User: The target is an ANTAR domain-containing protein from Streptomyces.

Target sequence: MSAELERLRAENRQLHEAVTSHAVVDQAIGVLVALGRISPTDGFAVLRQVSQHTNIKLSALAECILQHGRGADLPGPVQTELLTALKERFVPTGLFDKSGDAAAWIR

Starting nanobody, numbered sequentially: EVQLVESGGGQVETGGSLRLSCQASGSTIFIMSYAWFRQRPGKEREFVATIDVIDGSTTYGSSVKGRFTISRDNAKSTVYLQMNSLKPEDTAVYYCYAKTLRSESWGQGTQVTVSS

Structure prediction before any mutation:
């Protein structure tokens, strides 16, 4: 069996794994788009930031998001980083005003 | 999106205590904060307490500070209001509130009545 055949088999496995990984990430982006009402570009940026801050591989993080859509709980660190990333990009007005003016936020 | 259901309301004597609960369901991973509001008879809805989901920081309305405590259980998507040293002027419909990334949600309210 030639060394070339073994190299091609390894490359083929790597390409298949890459395709599967991208599909899972795209599906998780779709969940964030639907539930968060954000763009796909922003959804990917959020996932990448969460992945970097938690040191969880992007595909594994995407799987957590998908399992949450099926009813599983998100790991606490993932939920915390997800909310942090969303807050940085899409800050809701009023509620966390450091002045503490609760009347302003009722509106 | 997010549905909120309050429980724990009822009648209590002056000086008594009650604990309100609010269960969130739906797209709860996007909840940034919870709050409690109340509407006293003949009055406008007013702020009671809020809690940040991320860091747990709290803010209270001046009329309830020191007597009421807001808390949360993020794993259960539940927020609580412990009401101590209740007074007749605390009689109101209490509403749970959640702020998400793009929207806000209100519960249907639970009646609290403090008798003399």
């Amino acid at each position: 069996m030639s060394a070339e055949l073994e190299r091609l088999r390894a490359e083929n496995r790597q390409l298949h794994e890459a395709v599967t990984s991208h599909a899972v990430v795209d599906q998780a982006i779709g969940v964030l788009v639907a539930l968060g009402r954000i763009s796909p570009t922003d959804g990917f940026a959020v996932l990448r930031q969460v992945s970097q801050h938690t040191n969880i591989k992007l595909s594994a993080l995407a799987e957590c998001i998908l399992q949450h859509g099926r009813g599983a709980d998100l790991p606490g660190p993932v939920q915390t980083e997800l909310l942090t990333a969303l807050k940085e990009r899409f800050v809701p007005t009023g509620l966390f005003d450091k002045s503490g003016d609760a009347a302003a936020w009722i509106r | 999106e997010v549905q909120l259901v309050e429980s724990g309301g009822g009648q209590v004597e002056t000086g008594g205590s009650l604990r309100l609960s609010c269960q969130a369901s739906g797209s709860t991973i996007f909840i940034m904060s919870y709050a409690w509001f109340r509407q006293r008879p003949g009055k406008e809805r007013e702020f009671v307490a809020t809690i940040d989901v991320i860091d747990g920081s709290t803010t209270y309305g001046s009329s309830v500070k020191g007597r009421f405590t807001i808390s949360r259980d993020n794993a259960k998507s539940t927020v609580y209001l412990q009401m101590n040293s209740l007074k007749p002027e605390d009689t109101a419909v209490y509403y749970c509130y959640a702020k998400t990334l793009r929207s806000e949600s209100w519960g249907q309210g639970t009646q609290v009545t403090v008798s003399s």

Expert: Every structure and binding outcome here is computed, not measured.

User: What does the binder replacement I54E do? In CDR2, I54 rests against the target's L83.

Expert: This variant is predicted to bind worse than the start, which remains the incumbent. No reliable pose emerges, but a charged carboxylate is probably a poor partner for leucine.

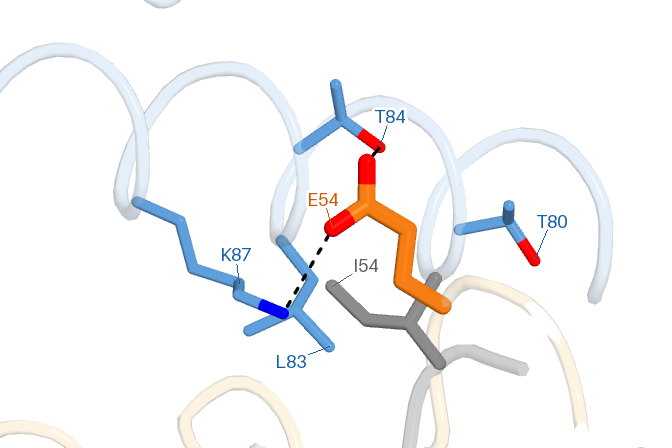
I54E near target T80, L83, T84 and K87, with the old side chain gray, the new one orange and target residues blue. Each close-up shows one of several predicted models, with close polar atoms joined by dashes; the discussion ignores those that don't recur across predictions.

User: And D52G with I54W? D52 forms a salt bridge with target K87, while I54 touches L83.

Expert: The pair is expected to reduce affinity and is dropped. Its placement is uncertain; either the lost charge or tryptophan's bulk could be responsible.

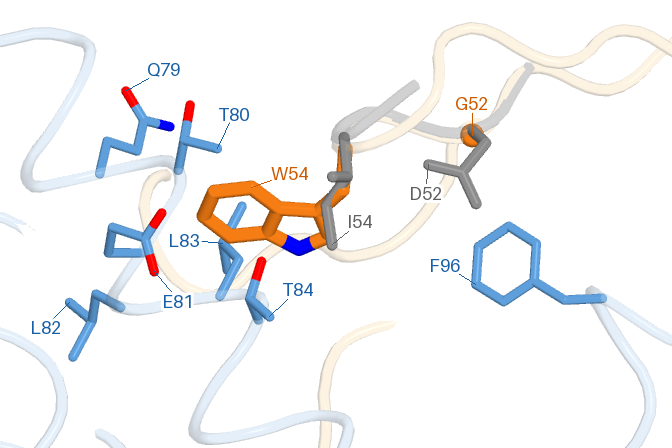
I54W and D52G, laid onto the incumbent's pose, near target Q79, L83 and T84.

User: I31 in CDR1 only grazes target L83. What about I31E?

Expert: It is predicted to bind worse, so I31 stays. Without a dependable pose, I can only suggest that charge is unwelcome near this hydrophobic patch.

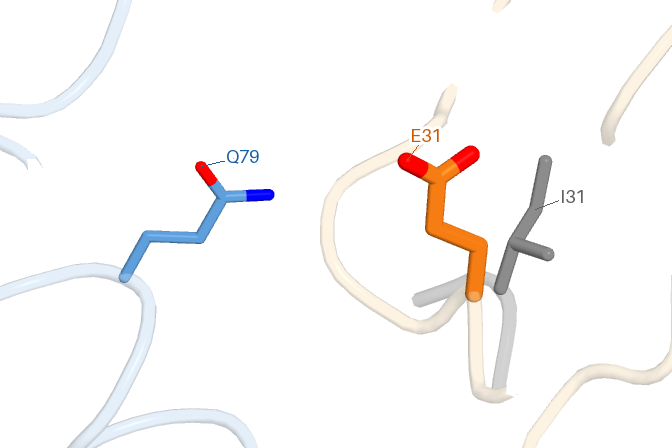
I31E beside target Q79.

User: How does S33A fare? That CDR1 serine lightly brushes target L95.

Expert: Predicted affinity is about unchanged, and the incumbent stands. A33 meets target W105, but so small a contact apparently adds little.

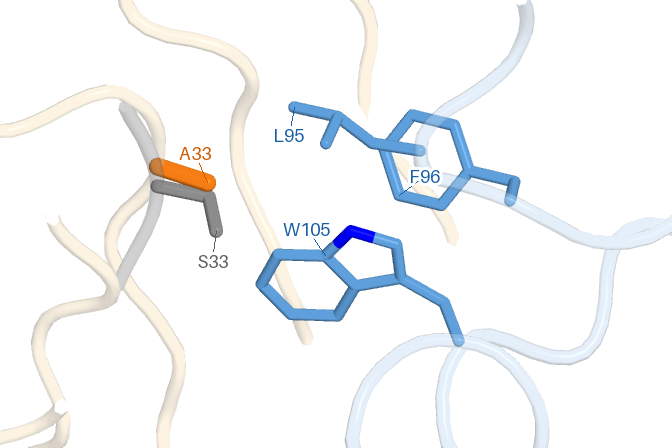
S33A with target L95, F96 and W105.

User: Consider I29H, T100Y and L101E together. I29 contacts target H68, L74 and L82; in CDR3, T100 skims P92 and L101 lies against G36, L86 and F90.

Expert: This variant is predicted to bind far worse and is discarded. It has no convincing pose. Making hydrophobic contact residues polar is a plausible cause, though no replacement can be blamed individually.

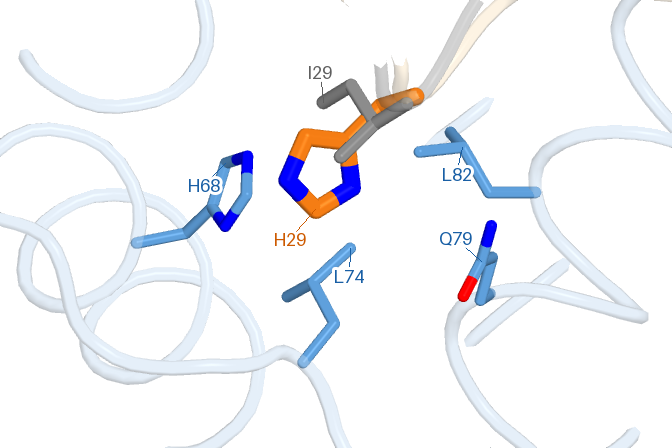
I29H, laid onto the incumbent's pose, among target H68, L74, Q79 and L82.

User: What about S27H with A35P? Binder S27 touches target L35, and binder A35 touches target W105.

Expert: Together they are expected to reduce affinity, so neither is kept. The binding geometry is unresolved. Proline might distort its strand, or histidine might crowd target L35.

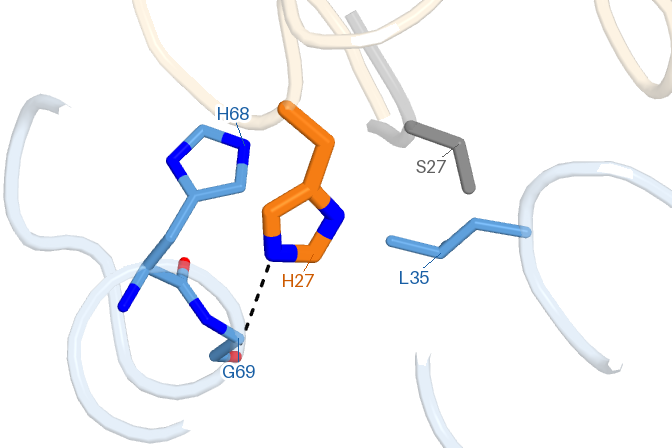
S27H near target L35, H68 and G69.

User: And M32F with K99R? M32 in CDR1 contacts target L83, and K99 in CDR3 contacts P92.

Expert: This variant is predicted to bind better and becomes the incumbent. F32 spans target L83, L86, K87 and P92, while R99 lies against T93 and G94. The ring plausibly covers the helix face more fully, although this comparison cannot divide the credit.

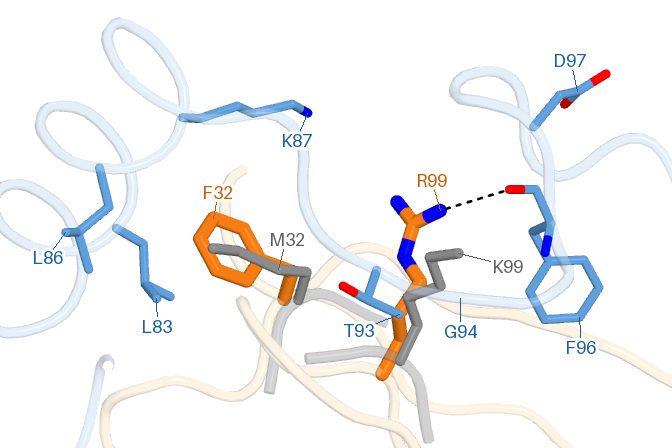
M32F and K99R with target L83, L86, K87, T93 and G94.

User: R102 in CDR3 leans on target R37 and hydrogen-bonds to the backbone of G36 and R37. What does R102Q do?

Expert: It is expected to reduce affinity, so R102 remains. Glutamine still touches R37, but the hydrogen bonds disappear. Arginine's reach and hydrogen-bond donors probably suit this stretch of backbone better.

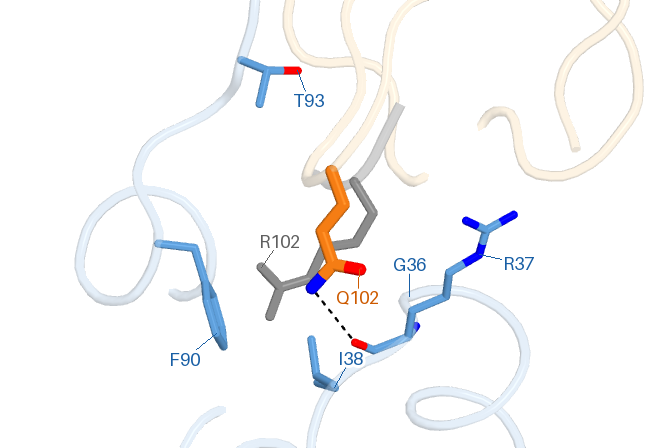
R102Q beside target G36, R37 and I38.

User: What about T100L? T100 shares a backbone hydrogen bond with target T93.

Expert: The replacement is expected to enhance affinity and joins the incumbent. L100 only grazes target P92 and T93, so its contacts do not explain the gain. The binder's neighboring L101 now bonds to T93's backbone, hinting at a loop adjustment.

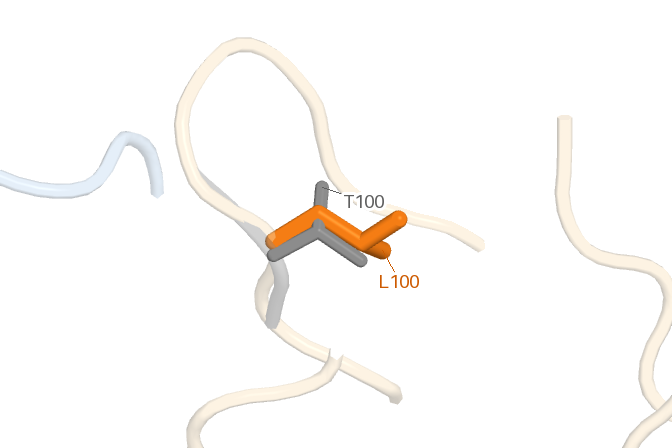
T100L, with no target residue close enough to be drawn.

User: T59 in CDR2 has no lasting target contact. How does T59I compare?

Expert: It is predicted to bind about as well and is not adopted. I59 just brushes target S99, probably burying too little surface to matter.

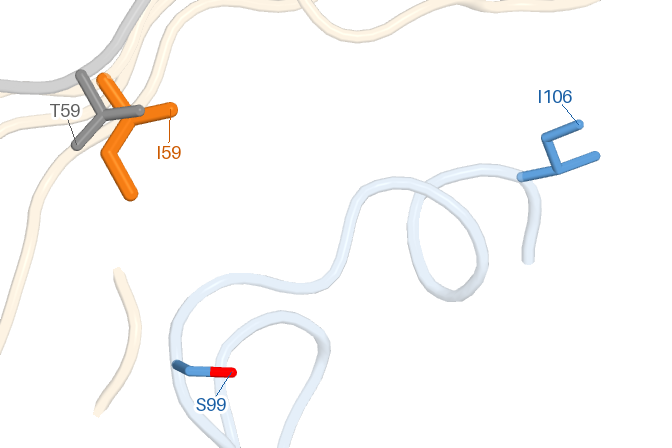
T59I near target S99 and I106.

User: Take F30Y, R99H and L101V. F30 contacts target L32, L35 and L86; R99 contacts T93 and G94; L101 touches G36, F90 and P92 and bonds to T93's backbone.

Expert: The combination is predicted to bind far worse, leaving the incumbent in place. No trustworthy pose results. A hydroxyl among leucines or shorter CDR3 side chains could each hurt.

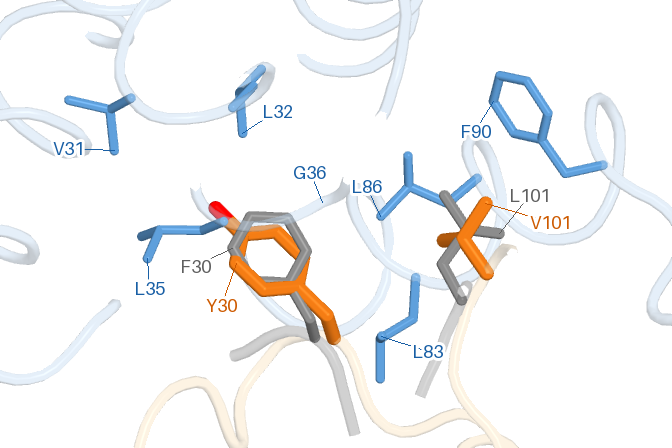
F30Y and L101V with target L32, L35, G36, L86 and F90.

User: What happens with F32M alone? F32 covers target L83, L86, K87 and P92.

Expert: Restoring methionine is expected to reduce affinity greatly, so F32 stays. M32 keeps L86 and K87 but loses L83 and P92, and a returning salt bridge from binder D52 to target K87 does not compensate. This isolates position 32, suggesting that the broad, rigid ring matters.

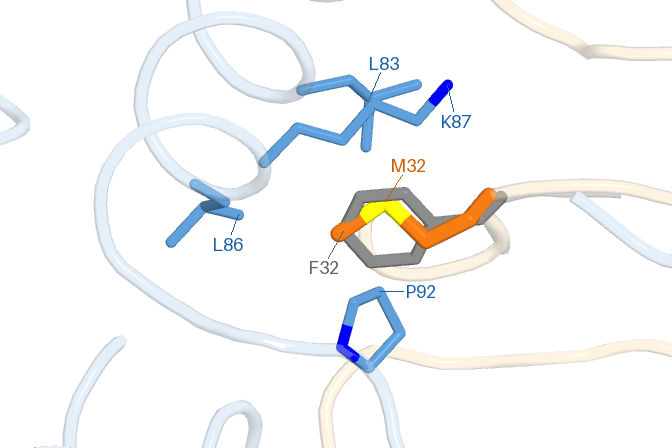
F32M against target L83, L86, K87 and P92.

User: And S103L? This CDR3 serine makes glancing contact with target R37 and T93.

Expert: That variant is predicted to bind far worse and is set aside. L103 merely grazes R37, and the pose shifts. Binder F47 and T50 gain contacts with target G100 and W105, and the D52 salt bridge forms. However, F32 and L101 lose target P92, and L101 loses its backbone-to-backbone bond with T93. Leucine's bulk may displace the loop.

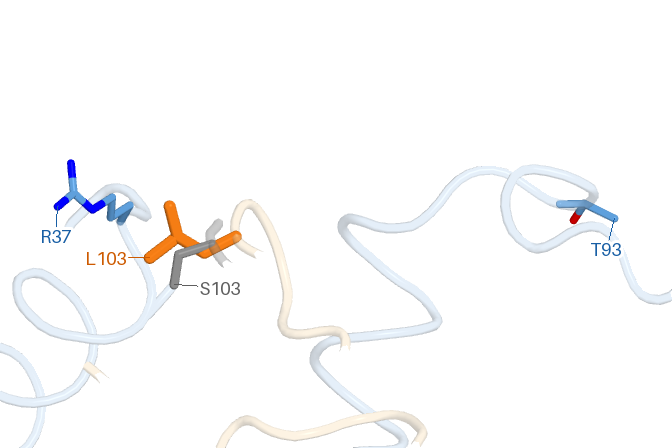
S103L beside target R37 and T93.

User: What about F32A, R99K and L101F? F32 covers target L83, L86, K87 and P92, R99 meets T93 and G94, and L101 meets G36, F90, P92 and T93.

Expert: They are expected to reduce affinity sharply, and none is retained. The pose is indeterminate. Losing the ring at 32 fits the methionine result, but the other replacements may contribute.

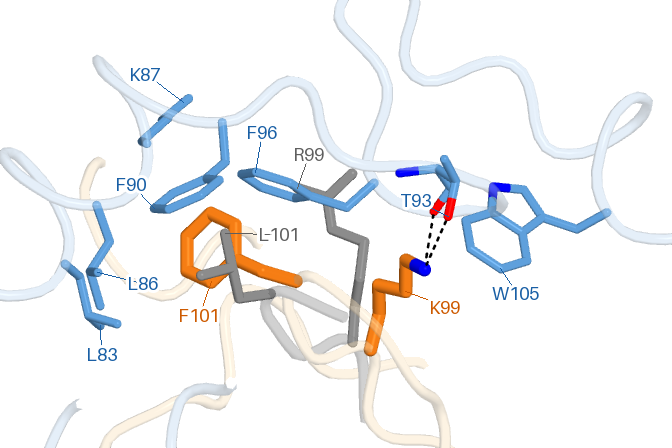
L101F and R99K near target L86, F90, T93 and F96.

User: How about I29L, F30L and Y34F in CDR1? I29 touches target H68, L74 and L82, F30 touches L32, L35 and L86, and Y34 has no persistent contact.

Expert: This variant is predicted to bind better and takes over as incumbent. L29 contacts target L35, H68 and L82, while L30 contacts L35, L82 and L86. F34 stays off the interface, and the D52 salt bridge reappears. The leucines may fit this hydrophobic surface more snugly, but no replacement is isolated.

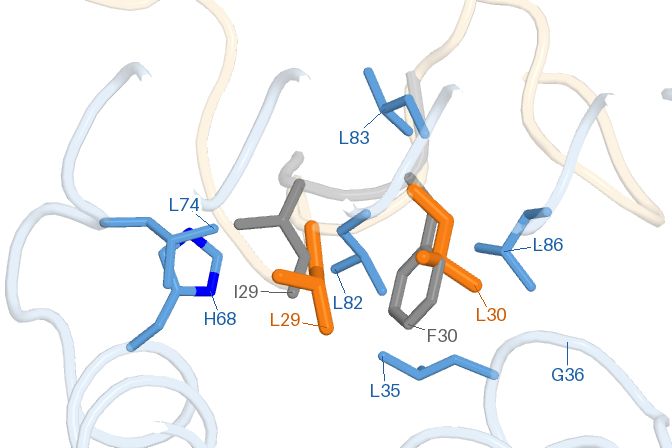
I29L and F30L among target L35, H68, L82 and L86.

User: E104 in CDR3 makes no consistent target contact. What does E104F do?

Expert: It is expected to enhance affinity and is carried forward. F104 settles against target I106 and R107, probably because a ring can bury their nonpolar surfaces as glutamate cannot. The pose shifts: binder F32 trades target P92 for F96, F47 gains G100, and T50 gains W105. The D52 salt bridge and R99's hydrogen bond to target T93 are lost.

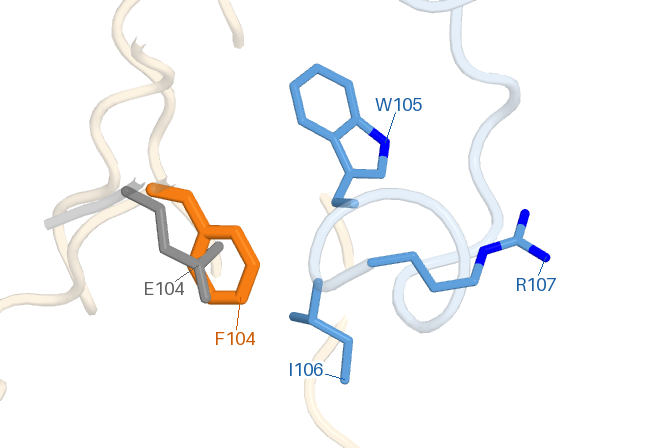
E104F with target W105, I106 and R107.

User: Which design is best overall?

Expert: The incumbent, carrying I29L, F30L, M32F, Y34F, K99R, T100L and E104F, is predicted to bind far better than the start, with a confidently modelled interface.

Final sequence: EVQLVESGGGQVETGGSLRLSCQASGSTLLIFSFAWFRQRPGKEREFVATIDVIDGSTTYGSSVKGRFTISRDNAKSTVYLQMNSLKPEDTAVYYCYARLLRSFSWGQGTQVTVSS

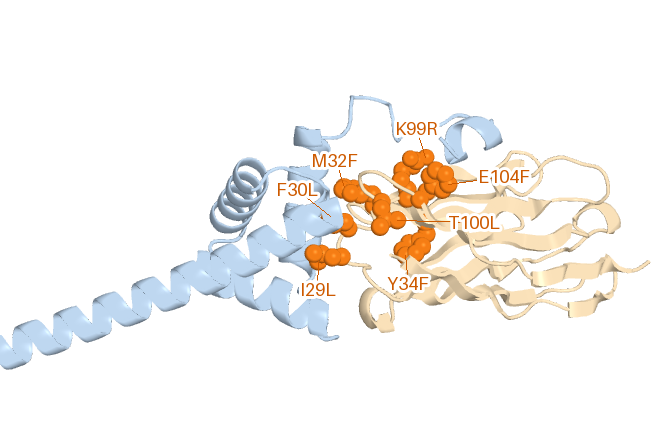
The final complex, with the target pale blue, the binder pale orange and side chains differing from the start as orange spheres.

User: What does this target want from a binder?

Expert: The predictions favor hydrophobic coverage of the target's helices: leucines at binder positions 29 and 30 around target L35, L82 and L86, phenylalanine at 32 over L83 and L86, and aliphatic V53 and I54 against L83. Binder F37, F47, T50 and Y97 surround target W105, with F104 on neighboring I106 and R107.

In CDR3, they favor leucine at 100 and arginine at 102, which bonds to the backbone of target G36 and R37. Binder L101 rests on that G36, and R99 bonds to W105's backbone, though neither is assessed alone. The D52 salt bridge appears dispensable.

They argue against glutamate at binder positions 31 and 54, methionine at 32, glutamine at 102 and bulky leucine at 103.